The target is an ArnR1-like winged helix-turn-helix domain-containing protein from Parvarchaeum, possibly just one domain of it: MGFADSKKSINKLFLRDKPFLLLRTINESTQPVYATLLSKKIDCSYAYIVKLIKIMNKMDLIDFEVRDRKKIINLTQKGKKIFKILYELEH

The starting binder is a nanobody: QVQLQESGGGLVQAGGSLRLSCAASGSLDDNDLVGWYRQAPGKQREFVAISYVGLTAYAGSVKGRFTISRDNAKNTVYLQMNSLEPEDTAVYYCNVLKGSSDYWGQGTQVTVSA

Structure prediction before any mutation:
């Protein structure tokens, strides 16, 4: 895919595997998801995970639920829909 | 609360073009996830195109031929379909996800003859 062909492609939000893996991990988890879990499962720094979480929250793809002074990370309805589309495009 | 009405479908020869329109009864903005889906007879509904926060994505089978766009002043979403193929024959549905509320149109038939 040429980058000049579509500057507004949603694919460019997830040019790297890590953002897609983050959405997938949240979507597939049967347990509460915390930032530390994401850092461990995705094999990247905690600081990078926190940065991705902030971006995705700003885009309304994830939201937070506070429990016991910790933030549980959930997909919004838009996050679930975007994940499904991205999954279909790559698989 | 939002009603969607598609138009612009019809019969067209292969290689031709159509422009689908989806008029919404309420306001649309860039934070609404808008899109087009299609369903051929005997098949499951499939993703065609979306637009969200100024970004777009397309199914591989339509990329380069179809373009989603919107006119915020008219609360309307468009799908420009060029270089149509018989395999594009389907009912095309408009979809809007506003907040957590998911709205669908009734669909418009597109038929591409060889």

All that is said here about structures and binding comes from computed predictions, not measurements. Numbering is sequential along each chain, with no antibody scheme.

The site is mostly helical. On the target, I10, M59, I82, I85 and L89 offer hydrophobic surface, alongside the polar Q77, K78 and K81. The nanobody meets it with all three CDR loops and its framework residue F47. Each mutant is made from, and compared with, the best design so far.

In CDR2, the binder's Y52 hydrogen-bonds to the backbone of the target's M59 and rests against its K78. What happens with Y to V at position 52? The mutant is far less likely to bind, by the model, which finds no reliable pose for it. Valine is short and its side chain cannot hydrogen-bond, so it probably gives up an anchor.

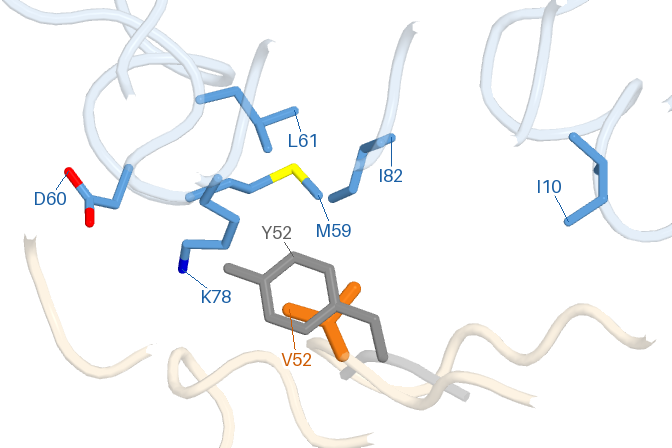
Y to V at position 52, near the target's M59 and K78, with the old side chain gray, the new one orange and target residues blue. The close-ups each come from a single predicted structure, whose polar contacts are dashed; only those that persist from model to model count as bonds in the text.

What about Y to A at position 52, again replacing the partner of the target's M59 and K78, with Y to G at position 58, which only grazes its L89? The pair is predicted to be damaging. Alanine hardly reaches K78, and the binder shifts, its L55 moving from the target's K8 and I10 to I82. The missing bond to M59 may be responsible, though the glycine could contribute.

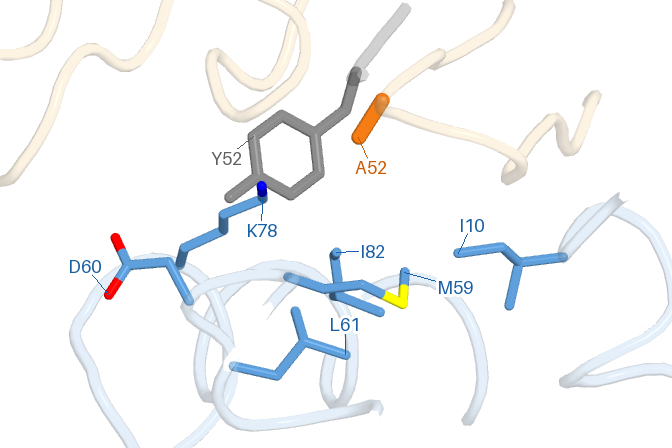
Y to A at position 52, with the target's M59, K78 and I82.

The binder's G54 has no steady contact, while its S100 in CDR3 touches the target's Q77. How do G to F at position 54 and S to G at position 100 fare? By the model, binding becomes less likely. The new residues only brush the target's I10 and Q77, and the binder's T56 loses its backbone hydrogen bond with I10. A ring in place of glycine may disturb CDR2.

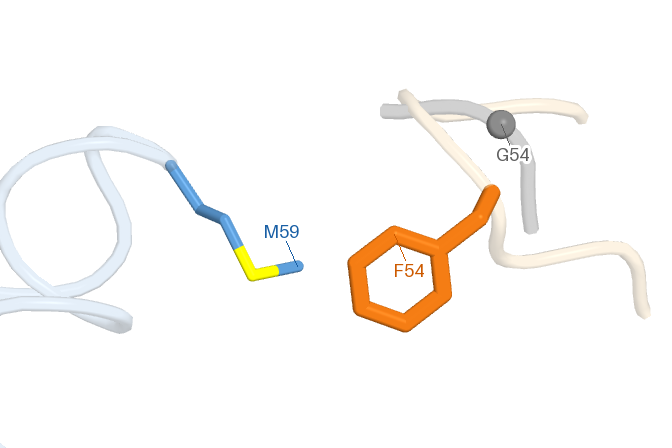
G to F at position 54, near the target's M59, with the old binder laid onto the new pose.

The binder's L97 lies against the target's Q77, K78 and K81. What follows from L to E at position 97, together with Y to L at position 52, beside the target's M59 and K78? The prediction is severe damage, with no dependable pose. Glutamate might seem to suit lysines, but their long hydrocarbon stems can also favor leucine. Position 52 loses its hydrogen-bonding group too, so either mutation could be responsible.

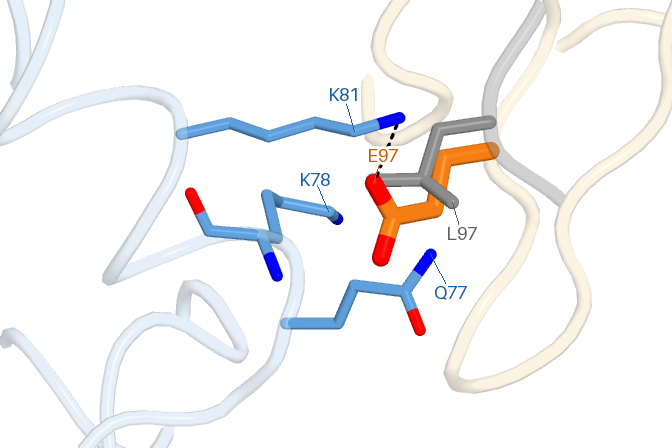
L to E at position 97, with the target's Q77, K78 and K81.

How does Y to H at position 52 affect the residue that meets the target's M59 and K78? This mutant is more likely to bind, by the model, and becomes the best design so far. Histidine keeps the hydrogen bond to the M59 backbone, and the binder's V53 now touches M59 too. A smaller polar ring plausibly lets the loop settle closer.

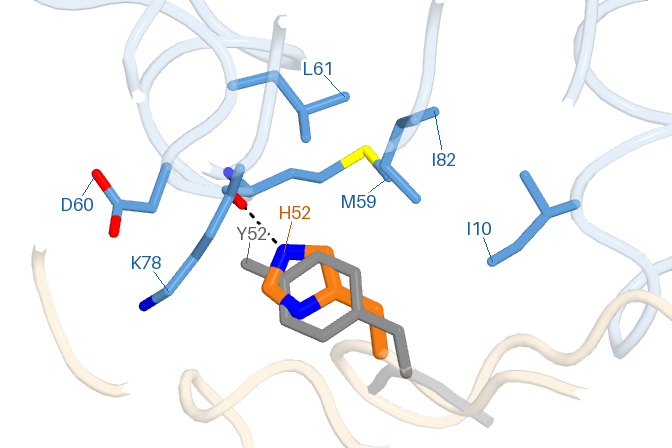
Y to H at position 52, with the target's M59, L61 and I82.

The binder's G54 now skims the target's K8, and its T56 shares a backbone hydrogen bond with the target's I10. What do G to Y at position 54 and T to E at position 56 do? Together they are predicted to be damaging. Tyrosine reaches the target's M59, but glutamate makes only glancing contact with I10 and N11. The added packing apparently does not repay the lost bond.

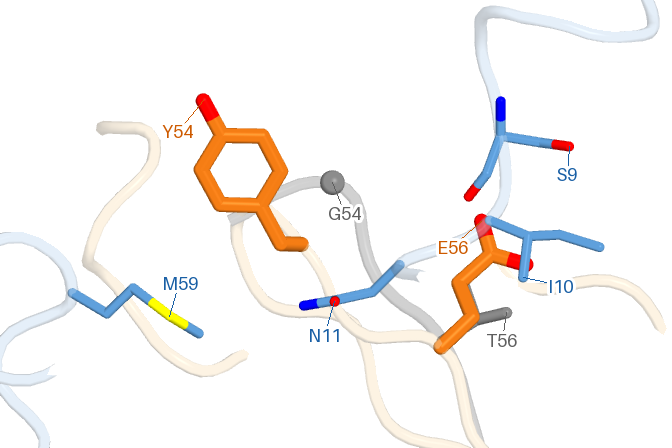
G to Y at position 54 and T to E at position 56, near the target's I10, N11 and M59, with the old binder laid onto the new pose.

Consider H to W at position 52, which bonds to the target's M59, with L to E at position 97, which lies on its Q77, K78 and K81. Where does that lead? Binding is much less likely, by the model, and no convincing pose emerges. Tryptophan may be too large, or glutamate may spoil the packing on the lysines.

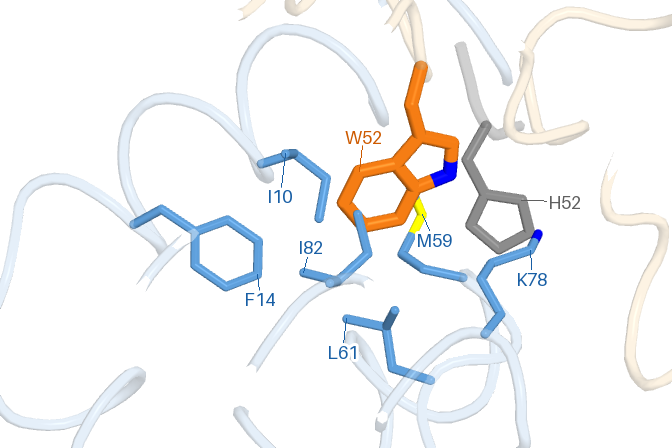
H to W at position 52, with the target's F14, M59 and L61.

In CDR1, the binder's N31 hydrogen-bonds through its backbone to the target's K78, and its L33 touches K78 and I82. What comes of N to R at position 31 and L to F at position 33? These mutations are predicted to be highly damaging, leaving the binder's placement uncertain. Arginine brings positive charge near lysines and phenylalanine adds bulk, and either might interfere.

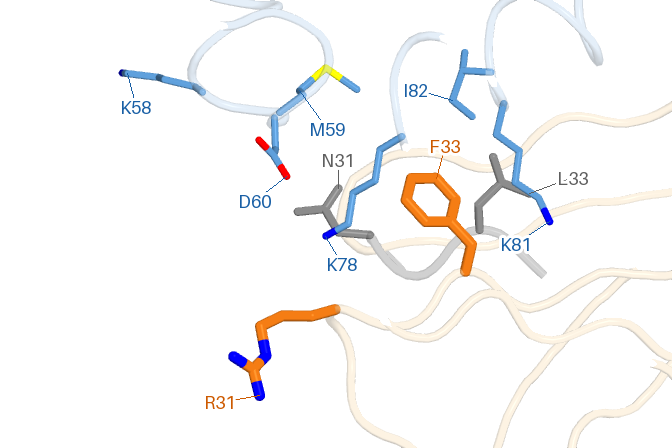
N to R at position 31 and L to F at position 33, with the target's K78, K81 and I82.

And if those same neighbors of the target's K78 change by N to L at position 31 and L to I at position 33? The pair is predicted to be advantageous, and both mutations are carried forward. Leucine keeps the backbone bond and adds packing on the target's M59. Isoleucine touches its K78, K81 and I82, and the binder's H52 now reaches I82. Better hydrophobic fit is the likely reason.

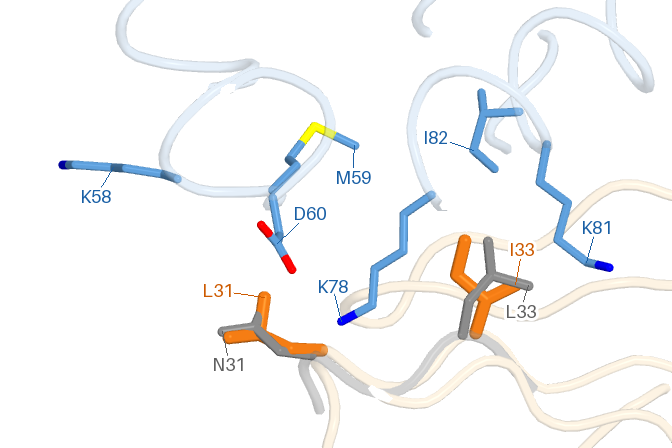
N to L at position 31 and L to I at position 33, with the target's M59, K78 and I82.

The binder's V53 touches the target's M59, while its A57 has only faint contact with I10, N11 and L89. What is the effect of V to A at position 53 and A to I at position 57? The model makes this mutant more likely to bind, so it becomes the best design so far. Alanine meets the target's F3 and M59, isoleucine its I85 and L86, and the binder's L55 gains F14, M59 and I82. Trimming one side chain and extending another seems to seat CDR2 more fully.

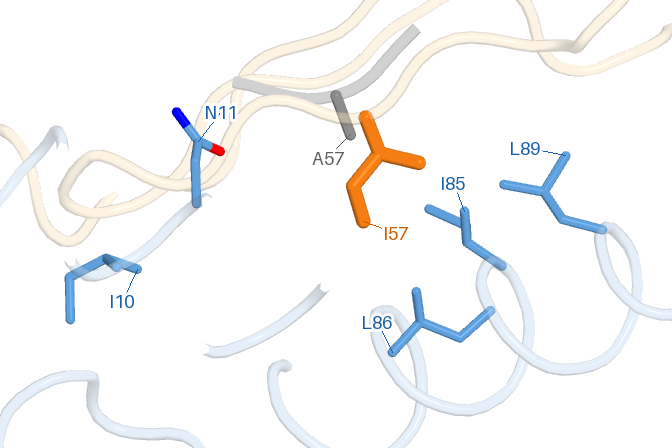
A to I at position 57, with the target's I85, L86 and L89.

The binder's H52 now sits against the target's M59, L61 and I82, still bonded to the M59 backbone. How does H to N at position 52 compare? It is predicted to be damaging. Asparagine loses the bond and scarcely reaches those residues, suggesting that polarity is not enough without the ring's reach and shape.

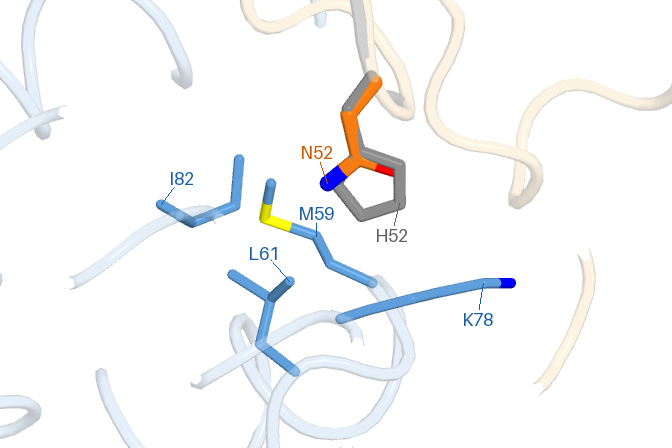
H to N at position 52, with the target's M59, L61 and I82.

What does I to T at position 33 do, where isoleucine lies on the target's K78, K81 and I82? The mutation is predicted to be tolerated, with no clear gain, and is not kept. Threonine makes little contact, but the binder's I50 picks up K81 and I82, which may compensate.

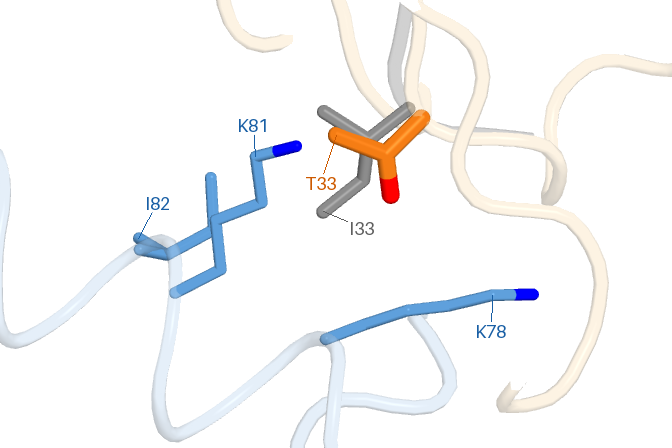
I to T at position 33, with the target's K78, K81 and I82.

The binder's L31 meets the target's M59 and K78, and its I33 meets K78, K81 and I82. How do L to I at position 31 and I to Y at position 33 turn out? The mutant is far less likely to bind, by the model. Tyrosine keeps the same partners, but position 31 lets go, and hydrogen bonds to the target's N11 and K81 disappear. The ring may wedge the surfaces apart.

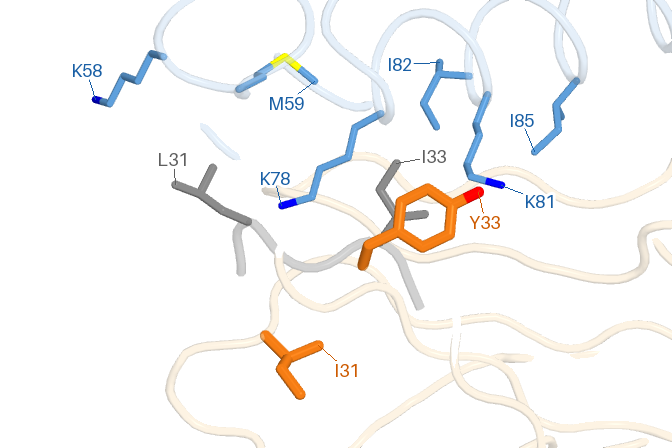
L to I at position 31 and I to Y at position 33, with the target's M59, K78 and K81.

What if L to I at position 31, beside the target's M59 and K78, comes with I to V at position 50, which rests on its I85? Binding is about as likely as before, by the model, and neither mutation is kept. Isoleucine holds the bond to K78 and touches the target's F3, M59 and D60, while valine still reaches I85. This points to tyrosine at position 33 as the previous mutant's main problem.

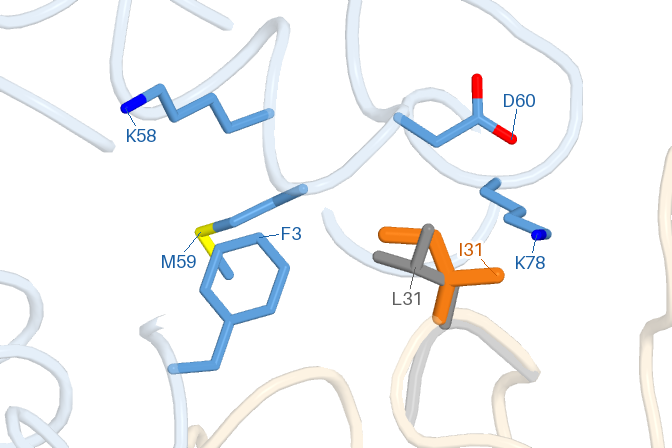
L to I at position 31, with the target's F3, M59, D60 and K78.

The binder's G54 now hydrogen-bonds through its backbone to the target's N11. What results from G to W at position 54, plus L to Y at position 31, next to the target's M59 and K78? Heavy damage is predicted. Both positions keep their contacts and tryptophan adds the target's F3 and K7, but the binder's A53, L55 and T56 lose contacts with M59, I10 and N11, respectively. The added bulk probably displaces CDR2.

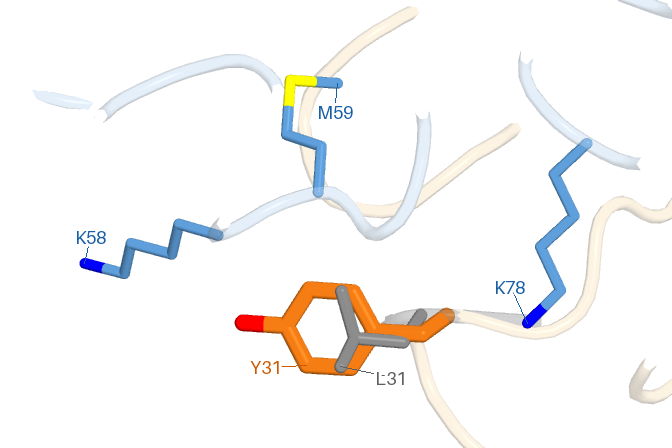
L to Y at position 31, with the target's K58, M59 and K78.

The binder's A53 touches the target's F3 and M59, and its L55 nestles among I10, F14, M59 and I82. What about A to S at position 53 and L to F at position 55? By the model, this mutant is less likely to bind. Serine barely meets M59, phenylalanine retains only I10 and F14, and the binder's T56 stops bonding to the target's N11. A polar group and a rigid ring may suit this hydrophobic patch less well.

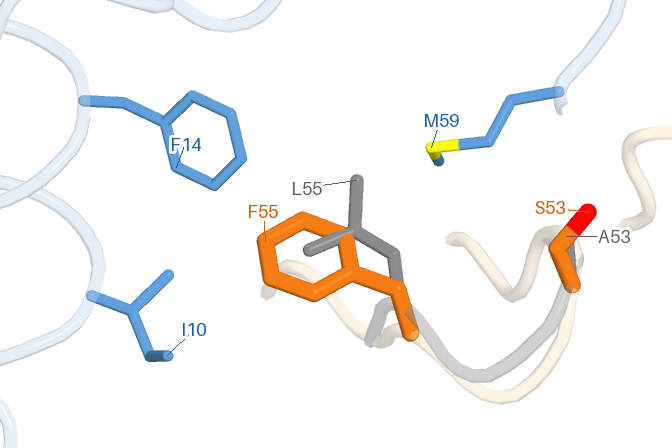
A to S at position 53 and L to F at position 55, near the target's I10, F14 and M59, with the old binder laid onto the new pose.

The binder's D30 has no steady partner, and its A59 just brushes the target's L89. How do D to S at position 30 and A to P at position 59 fare? They are predicted to be tolerated, but are not carried forward. Serine grazes the target's F3 and proline its L89, while the binder's L55 slips off I82. Both positions seem peripheral.

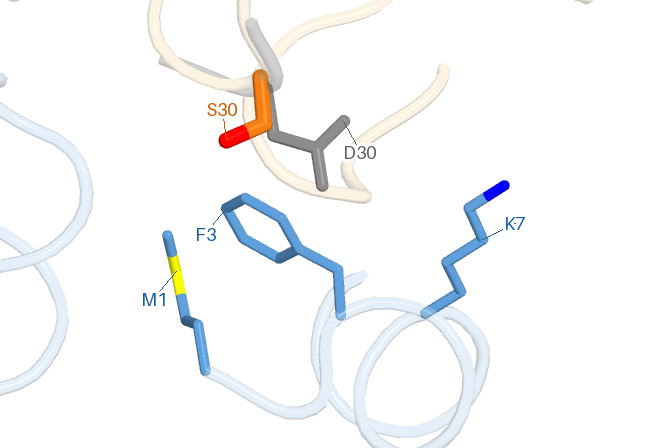
D to S at position 30, with the target's M1, F3 and K7.

What happens with L to S at position 31, which meets the target's M59 and K78, and H to Y at position 52, which meets its M59, L61 and I82? The combination is predicted to be strongly damaging. Both hydrogen bonds survive, but serine loses M59, tyrosine trades L61 and I82 for K78, and other CDR2 contacts fall away. Hydrogen bonds apparently need the surrounding packing too.

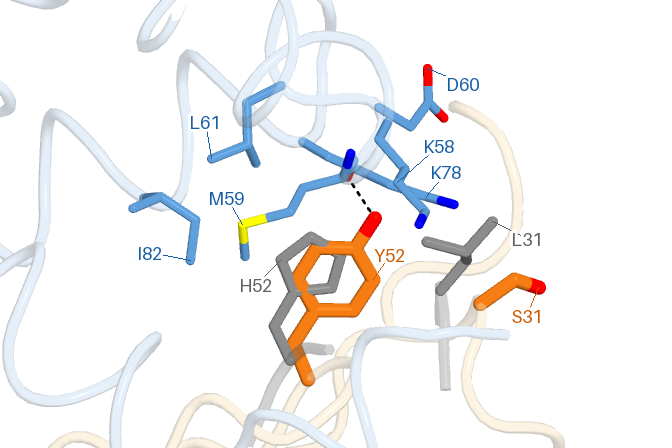
L to S at position 31 and H to Y at position 52, with the target's M59, L61, K78 and I82.

The best design overall differs from the start by carrying L31, I33, H52, A53 and I57. It is far more likely to bind, by the model, and its predicted interface is confident: QVQLQESGGGLVQAGGSLRLSCAASGSLDDLDIVGWYRQAPGKQREFVAISHAGLTIYAGSVKGRFTISRDNAKNTVYLQMNSLEPEDTAVYYCNVLKGSSDYWGQGTQVTVSA

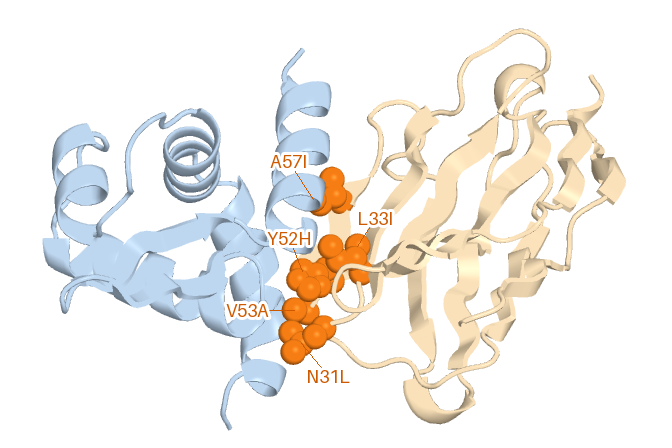
The final complex, with the target pale blue, the binder pale orange and side chains that differ from the start as orange spheres.

For this target, the predictions favor close hydrophobic packing held in place by hydrogen bonds. The clearest preference is histidine at binder position 52, bonding to the target's M59 backbone and fitting against L61 and I82. Position 31 suits leucine or isoleucine against the target's M59, and position 33 a modest side chain such as isoleucine, or threonine, beside its K78 and K81.

In CDR2, the favored combination is a small A53, an aliphatic L55 and I57 on the target's hydrophobic surface, and G54 and T56 bonding to its N11. The binder's F47 and I50 cover the target's I85. In CDR3, L97 lies along the target's lysines while N95 and D102 pair with K81, though those two polar residues are never varied.

The predictions argue against replacing H52 and against aromatic rings at binder positions 33, 54 and 55. Arginine or tyrosine at 31 and glutamate at 56 or 97 also look unfavorable. Apart from the evidence at position 52, these warnings all rest on paired mutations, so the blame for any single residue remains uncertain.